The target is the damage-inducible protein DinB from Alkalihalobacillus.

Target sequence: MFRKLDDFVNIWQVESQKTIQLLTHVTDETLDQNIVENHNTIGWLSWHLGVSVIGLGGLASIPFSINKNQKQIPRTADEIVNTYEIATSEFLSYVKKNWDDQELLKEIDMFGQKIPLGTLLFMIIEHQTHHRGQLTVLMRQAGLKVTGLFGPTKEEQ

Starting minibinder: VLLTKEELREYVEEQREKLRRFPPGAPIAIAARRYFQELEDLANNSEDDLIDVDEDQLFAMPVVLS

Predicted structure:
């Protein structure tokens, strides 16, 4: 649970930039690649990272310019990364402008349960890192460059 | 947002399938089951053909369960 807004802002900036850098290596040709058992494709995971910022941000009443009713995964990697950049930028700008440390203690409704806003922010970071981890595995299997690695290894999946 | 009873039941059925990946006692699984029961009760008990549901909650649930 975040209790200091600046701690969240600092983590968000670092983590969102890491994810943006990773997404720049996704290609149109690999969007449909998946692990058979997982059902999720590179395209789905990449798109889901941006959609989840919008979806979970909506629980905190954060407005977004992007239409959250878009159900179709974009056919281009450039649209996916652009949408993620817009979503994460709008999220951060709203939070920095409208919130303070006291806002983090206020409760929001999450499916009939009241949770502190600082708990929601932690869940968003956790959700992002979880799916980004899934994405890095698929990208390595597809031979794509993964940020923070010095080339693909051959020994692990 | 306004959904038909059928649309709401289809949504609940689809999202409940995702709960099988969660431990039954997990806090999110408990919350999701209560939420789905509330949506089903609205679909079953409403006198109206269209049901007004919180769009932010509907959109967030599949994100949380993924």
């Amino acid at each position: 649970m975040f209790r200091k807004l600046d701690d969240f802002v600092n983590i968000w900036q670092v983590e969102s930039q890491k994810t943006i850098q990773l997404l720049t290596h996704v290609t149109d040709e690999t969007l449909d690649q998946n692990i058979v058992e997982n059902h999720n494709t590179i395209g789905w995971l990449s798109w889901h990272l941006g959609v989840s910022v919008i979806g979970l941000g909506g629980l905190a009443s954060i407005p977004f310019s992007i239409n959250k009713n878009q159900k179709q995964i974009p056919r281009t990697a450039d649209e996916i990364v652009n949408t993620y950049e817009i979503a994460t930028s709008e999220f951060l700008s709203y939070v920095k402008k409208n919130w303070d440390d006291q806002e983090l203690l206020k409760e929001i409704d999450m499916f009939g349960q009241k949770i502190p806003l600082g708990t929601l922010l932690f869940m968003i970071i956790e959700h992002q890192t979880h799916h980004r981890g899934q994405l890095t595995v698929l990208m390595r299997q597809a031979g794509l460059k993964v940020t923070g690695l010095f080339g693909p290894t051959k020994e692990e999946q | 947002v306004l959904l038909t009873k059928e649309e709401l039941r289809e949504y609940v059925e689809e999202q409940r399938e995702k709960l099988r990946r969660f431990p039954p006692g997990a806090p999110i699984a408990i919350a999701a089951r209560r939420y789905f029961q509330e949506l089903e009760d609205l679909a079953n008990n409403s006198e109206d053909d269209l049901i007004d549901v919180d769009e932010d909650q509907l959109f967030a649930m599949p994100v949380v369960l993924s």

Nothing here was measured: every structure and binding effect is a computed prediction.

The first variant is Pro27→Ala/Asp56→Ile. Both binder positions are helical: Pro27 has no lasting contact with DinB, while Asp56 rests against the target's Gly58 and forms a salt bridge with its Lys68. This variant is predicted to be a much weaker binder than the start, and no reliable bound arrangement emerges. Isoleucine cannot pair with a lysine's charge, which is a plausible cause, though losing the proline could also matter.

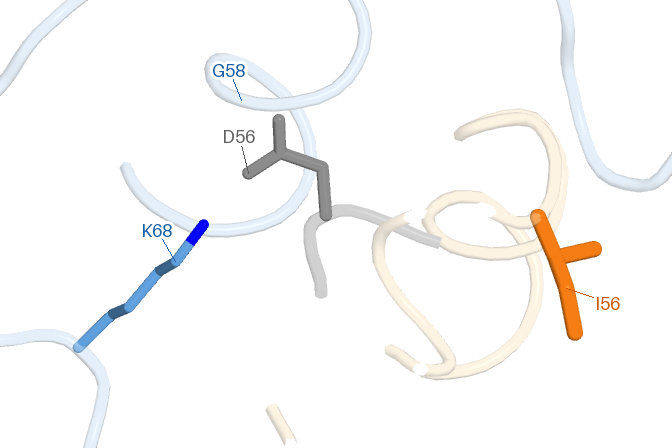
Asp56→Ile overlaid on the starting pose near Gly58 and Lys68, with the old side chain gray, the new one orange and target residues blue. Here and below, any dashes link polar atoms that lie close in one sampled model; the text counts only contacts that most of the models share.

Next is Ala31→Val/Glu55→Phe/Gln57→Arg/Ser66→Lys. Ala31 grazes the target's Phe111 and Gln113, and Glu55 its Lys68 and Asn69. Gln57 lies against DinB's Phe111 and hydrogen-bonds to the backbone there and at Asp109, while the terminal Ser66 meets its Trp44 and hydrogen-bonds to its His48. If these swaps are applied, predicted binding drops sharply. The complex is too uncertain to read, but long cationic side chains may be poor substitutes for two neutral hydrogen-bonding ones.

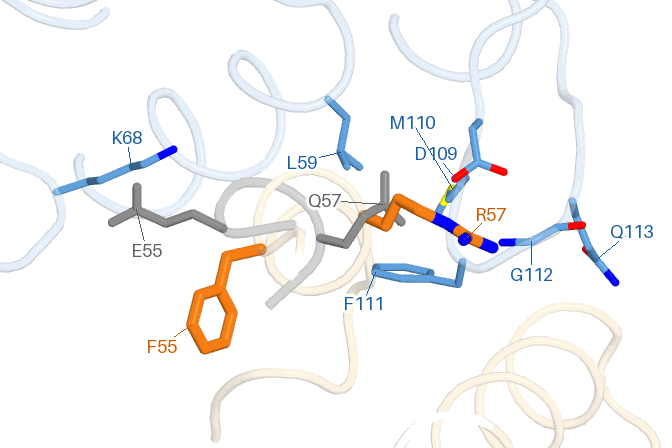
Gln57→Arg and Glu55→Phe overlaid on the starting pose, with the target's Lys68, Asp109 and Phe111.

Ala31→Gln/Tyr35→Met/Asp56→Trp/Ser66→Thr revisits three of those positions and adds Tyr35, which leans on the target's Phe111 from the binder's second helix. The predicted binding verdict: much worse, again without a trustworthy placement. Giving up both an aromatic partner for Phe111 and the charge facing Lys68 could explain it, but the four swaps cannot be separated.

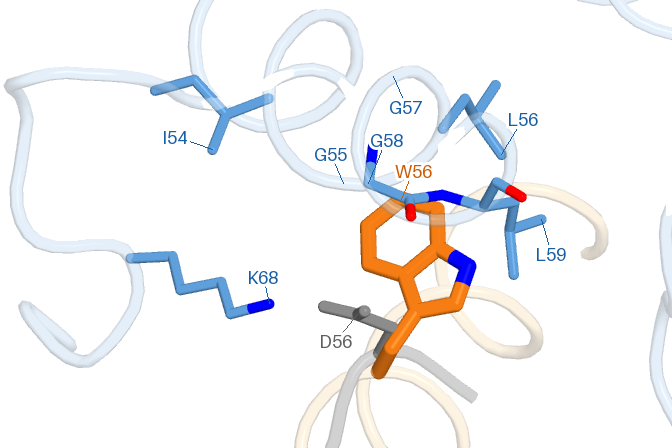
Asp56→Trp overlaid on the starting pose, beside the target's Gly58, Leu59 and Lys68.

Glu55→Leu/Phe59→Tyr changes the binder's third helix. Glu55 is peripheral, whereas Phe59 covers the target's Val51, Ile54, Gly55 and Lys68. What this pair produces is essentially unaltered predicted binding, so the starting design remains the current lead. Leu55 only brushes Lys68, and Tyr59 keeps all of phenylalanine's partners. A glycine leaves room on a helix surface for a flat ring, and either ring appears to serve.

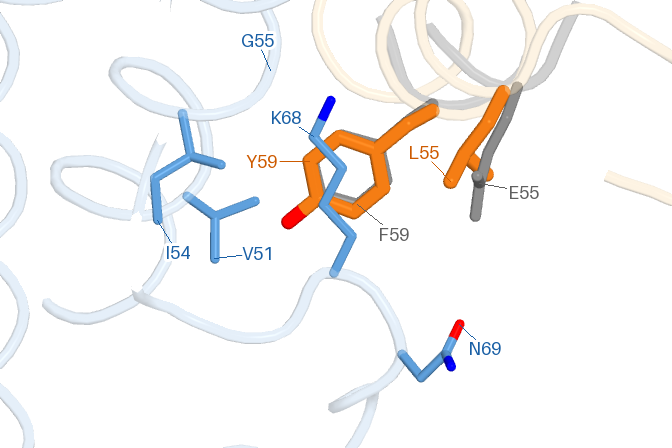
Phe59→Tyr and Glu55→Leu with the target's Val51, Ile54, Gly55, Lys68 and Asn69.

Ala31→Ile/Val63→Ile enlarges two nonpolar residues. Ala31 hardly reaches DinB, while Val63 sits on the target's His48, Ser52 and Leu56 and makes a backbone hydrogen bond to its His127. Against the target, this variant is predicted to perform better, and it becomes the current lead.

Ile31 now makes full contact with Phe111 and Gln113. Ile63 keeps valine's interactions and also packs against the target's Val51, Gly55 and His127, although binder Phe59 loses touch with Ile54. Both swaps seem to fill spare space with nonpolar surface, and either or both may account for the gain.

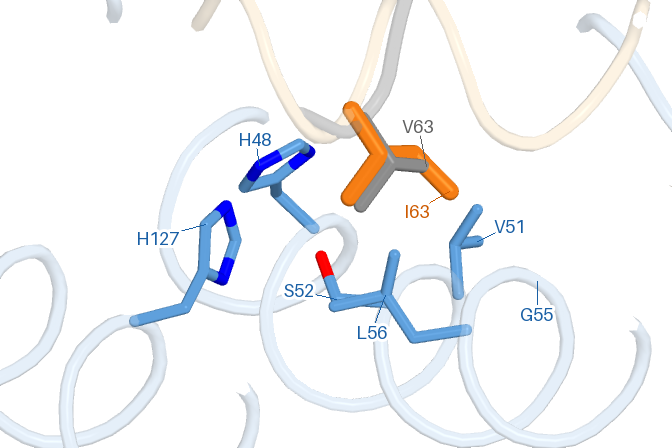
Val63→Ile among the target's His48, Val51, Ser52, Gly55, Leu56 and His127.

Gln57→Val/Phe59→Asp/Ile63→Tyr/Ser66→Glu replaces the backbone-bonding glutamine, the two residues lying over the target's Val51 and Gly55, and the serine by its Trp44. The predicted outcome for engagement is a large loss, with no dependable bound structure. Valine has no side-chain hydrogen bonds to offer, aspartate brings charge to a largely nonpolar patch, and tyrosine may be too big for the isoleucine's place. Any of these could be responsible.

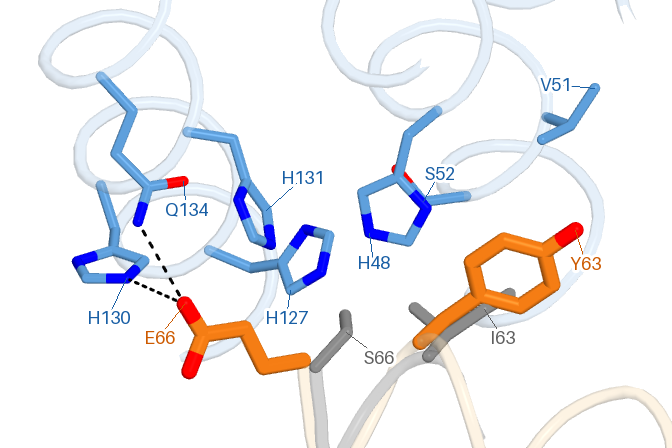
Ile63→Tyr and Ser66→Glu with the target's His48, Val51, Ser52, His127 and His131.

In Ile31→Pro/Arg34→Gln/Gln57→Lys/Phe59→Ile, Ile31 and Gln57 start out against the target's Phe111, Arg34 skims its Gln113, and Phe59 spans its Val51, Gly55 and Lys68. This variant is predicted to be a weaker binder than the current lead.

Pro31 scarcely meets Phe111, Gln34 has no regular partner, and binder Val64 also slips off Phe111. Lys57 trades the backbone hydrogen bonds for a salt bridge to the target's Asp109, and Ile59 holds only Lys68. The new bridge, plus a bond from Ser66 to the target's His127, apparently cannot repay what is lost.

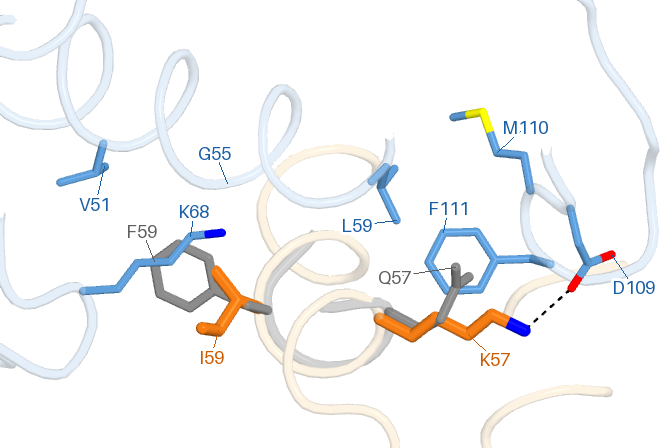
Gln57→Lys and Phe59→Ile with the target's Val51, Gly55, Lys68, Asp109 and Phe111.

Glu13→Ala/Glu38→Arg removes acids from the binder's first and second helices, neither in persistent contact with DinB. With these swaps, binding is expected to stay flat, and the current lead is kept. Ala13 stays clear of the target, Arg38 hydrogen-bonds to the backbone of its Phe111, and Gln57 adds a bond to its Asp109. Exposed hydrogen bonds compete with water, which may be why these bring no evident benefit.

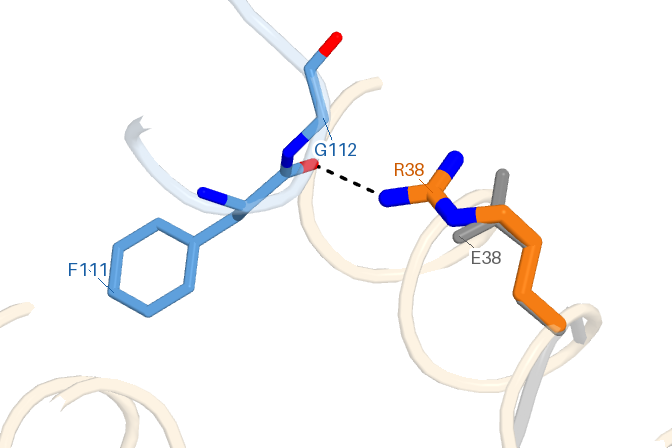
Glu38→Arg beside the target's Phe111 and Gly112.

Tyr35→Leu/Glu55→Tyr/Phe59→Gln/Met61→Phe alters both contact areas. Tyr35 and Met61 touch the target's Phe111, while Glu55 and Phe59 lie against its Lys68, with Phe59 extending to Val51 and Gly55. The computed verdict on binding: greatly worsened, with no convincing docked position. Removing the rings at 35 and 59 is a reasonable suspect, and adding rings at 55 and 61 does not rescue the design.

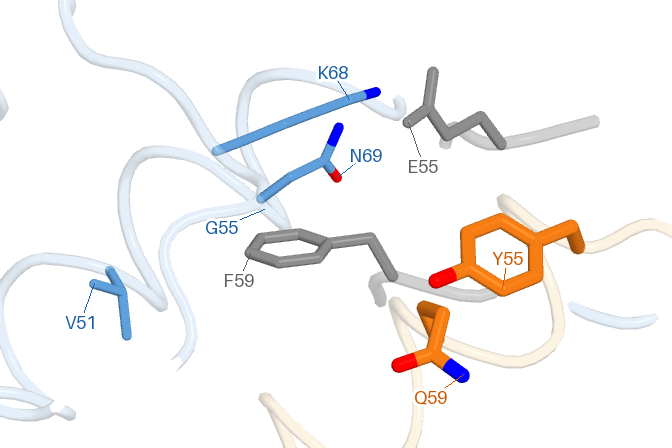
Phe59→Gln and Glu55→Tyr with the target's Val51, Gly55, Lys68 and Asn69.

Of the binder residues changed in Phe22→Val/Phe36→Leu/Glu38→Arg/Met61→Leu, only Met61 consistently touches DinB, at Phe111. What these swaps produce is tighter predicted binding, and all four pass into the current lead.

Leu61 still meets Phe111, the other three make no lasting target contact, and Ser66 actually loses its hydrogen bond to the target's His48. The contacts therefore do not explain the gain. Leucine's lower flexibility or changes within the binder's fold might contribute, but no swap can be credited alone.

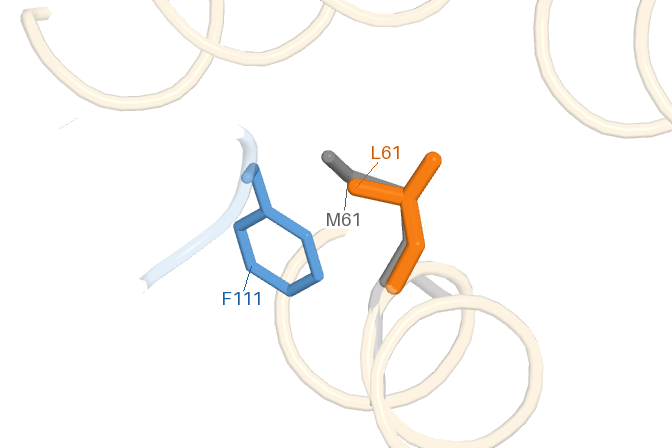
Met61→Leu against the target's Phe111.

Ile31→Asn/Tyr35→Trp/Phe59→Met/Leu61→Ala replaces three residues surrounding the target's Phe111, along with the ring over its Val51 and Gly55. The variant is predicted to perform worse against DinB than the current lead.

Asn31 hydrogen-bonds to the target's Gln113 but leaves Phe111, and Met59 gives up Val51. Trp35 and Ala61 still reach Phe111, yet binder Gln57 and Ala60 no longer pack against it. Ser66 regains its bond to His48, so the likely problem is looser nonpolar packing that extra hydrogen bonds cannot offset.

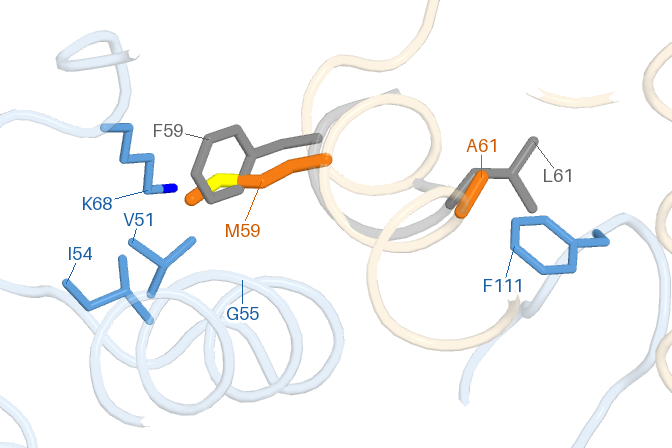
Phe59→Met and Leu61→Ala with the target's Val51, Gly55, Lys68 and Phe111.

Tyr35→Lys/Gln57→Asn changes two neighbors of the target's Phe111, one touching it with a ring and the other also bonding to its backbone. The modelled outcome is a large loss of binding, and the binder finds no well-defined position. Lysine puts a charge beside a hydrophobic side chain, while asparagine keeps the amide but shortens its reach.

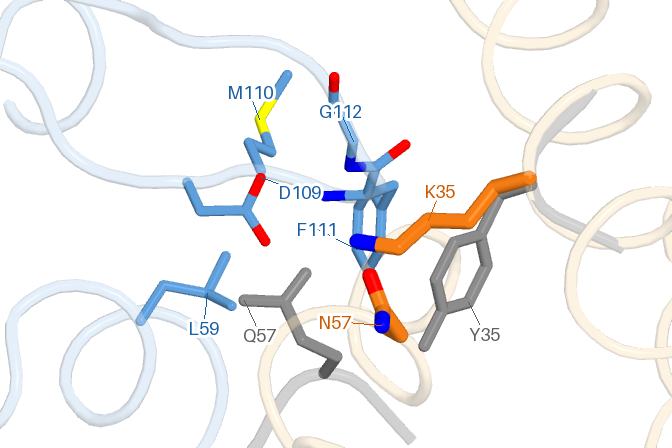
Gln57→Asn and Tyr35→Lys overlaid on the current lead's pose, near the target's Asp109, Met110 and Phe111.

Glu6→Ala/Val53→Asp/Gln57→Asn/Leu61→Met pairs the same shortened amide with other swaps. Glu6 and the strand residue Val53 have no regular target partners, while Gln57 and Leu61 both meet DinB's Phe111. This variant is a weaker predicted binder than the current lead.

Asn57 hydrogen-bonds to the target's Asp109 and the Phe111 backbone, and both it and Met61 touch Phe111. Ala6 and Asp53 stay off the interface, but binder Asp54 now lies near Asp109, where repulsion may cost something. Since Asn57 permits a bound structure here, Lys35 probably contributed to the previous variant's steeper fall.

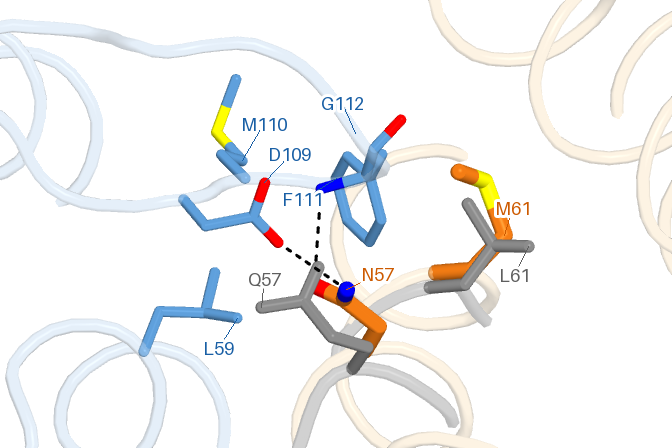
Gln57→Asn and Leu61→Met with the target's Asp109, Met110 and Phe111.

Tyr35→Leu/Asp56→Tyr exchanges a ring facing the target's Phe111 and the acid paired with its Lys68. If both swaps are made, predicted binding goes down steeply. Leu35 still touches Phe111, Tyr56 lies against the target's Gly58 and Lys68, and binder Glu55 takes over the salt bridge. Keeping the same partners is apparently not enough: the shape at 35, the exact placement of the charge, or both may matter.

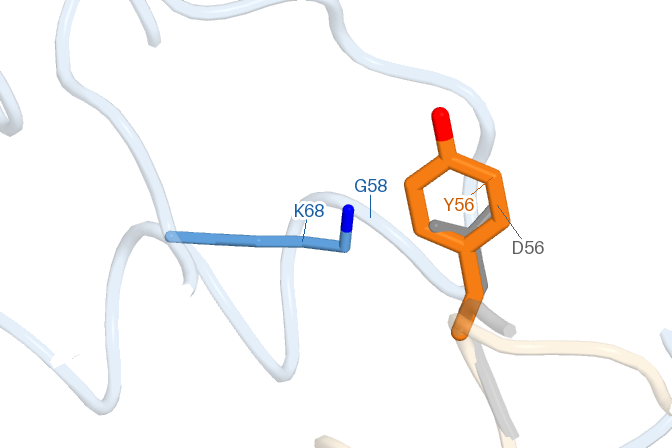
Asp56→Tyr beside the target's Gly58 and Lys68.

Tyr35→Ala/Phe59→Gln removes the ring against the target's Phe111 and the one across its Val51, Gly55 and Lys68. The predicted verdict for binding: far worse. Ala35 keeps some contact with Phe111, but Gln59 abandons the ring's partners to hydrogen-bond with the target's Asn69. One polar contact is probably poor compensation for two broad aromatic surfaces.

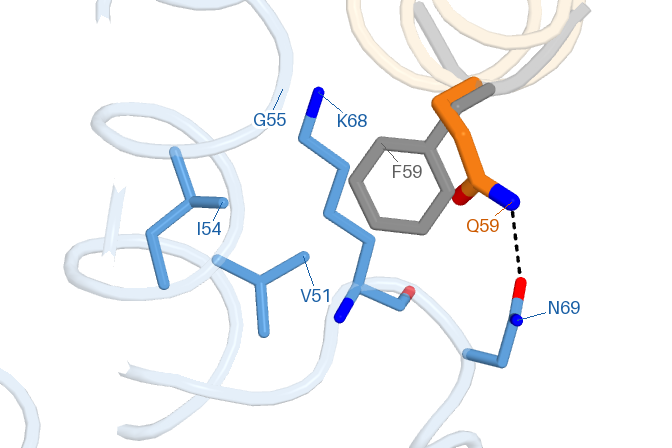
Phe59→Gln with the target's Val51, Gly55, Lys68 and Asn69.

Tyr35→Trp/Gln57→Phe/Phe59→Thr/Ile63→Gln changes two residues at the target's Phe111 and both of those covering its Val51 and Gly55. What it produces in the prediction is much weaker binding.

Trp35 keeps Phe111, and Phe57 touches the target's Leu59, Asp109 and Phe111 but forfeits the backbone hydrogen bonds. Thr59 only grazes Gly55 and Lys68, and Gln63 bonds to the target's His48 while withdrawing from Val51 and Gly55. Uncovering that patch while losing glutamine's bonds at 57 likely explains the drop.

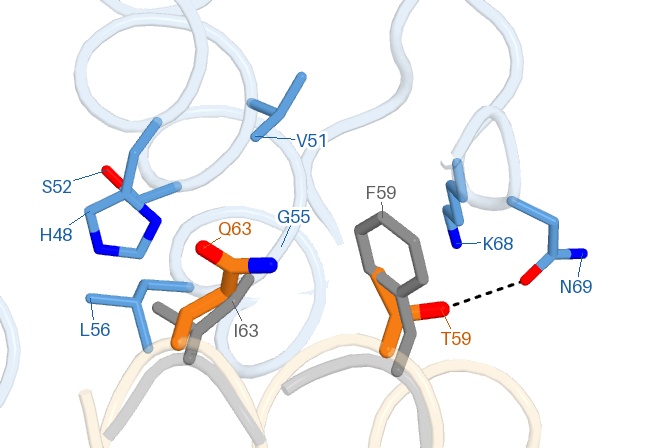
Ile63→Gln and Phe59→Thr with the target's His48, Val51, Ser52, Gly55, Leu56 and Lys68.

The best design overall carries Phe22→Val/Ala31→Ile/Phe36→Leu/Glu38→Arg/Met61→Leu/Val63→Ile. It is predicted to bind far better than the start, with a confidently modelled interface.

Final sequence: VLLTKEELREYVEEQREKLRRVPPGAPIAIIARRYLQRLEDLANNSEDDLIDVDEDQLFALPIVLS

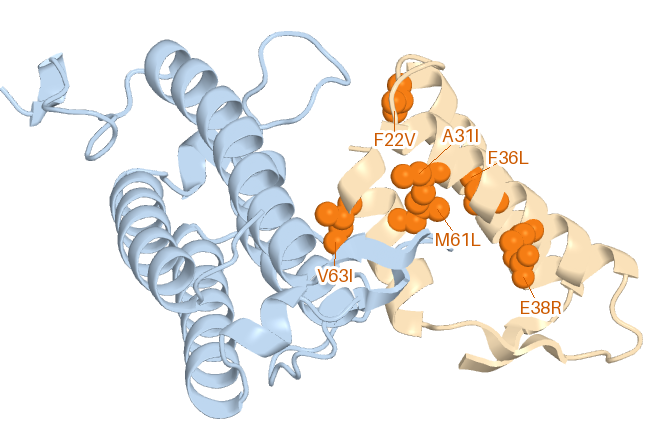
The whole final complex, with DinB pale blue, the binder pale orange and the side chains that differ from the start as orange spheres.

The predictions favor a binder that surrounds DinB's loop residue Phe111 with snug, mostly nonpolar side chains: Ile31, Tyr35, Ala60, Leu61 and Val64, with Gln57 bonding to the backbone of the target's Asp109 and Phe111. Over the target helix carrying Val51 and Gly55, they favor an aromatic ring at binder position 59, either phenylalanine or tyrosine, and isoleucine at 63. At the edges, they favor keeping Asp56 opposite the target's Lys68 and the small Ser66 by its Trp44.

They disfavor polar or non-aromatic replacements at 59, tyrosine or glutamine at 63, and trading nonpolar packing for exposed hydrogen bonds. Every variant that replaced Tyr35, Asp56, Gln57 or Ser66 was also predicted to bind less well. Because swaps always came in groups, these preferences are inferences from recurring patterns, and each would need a single swap to confirm it.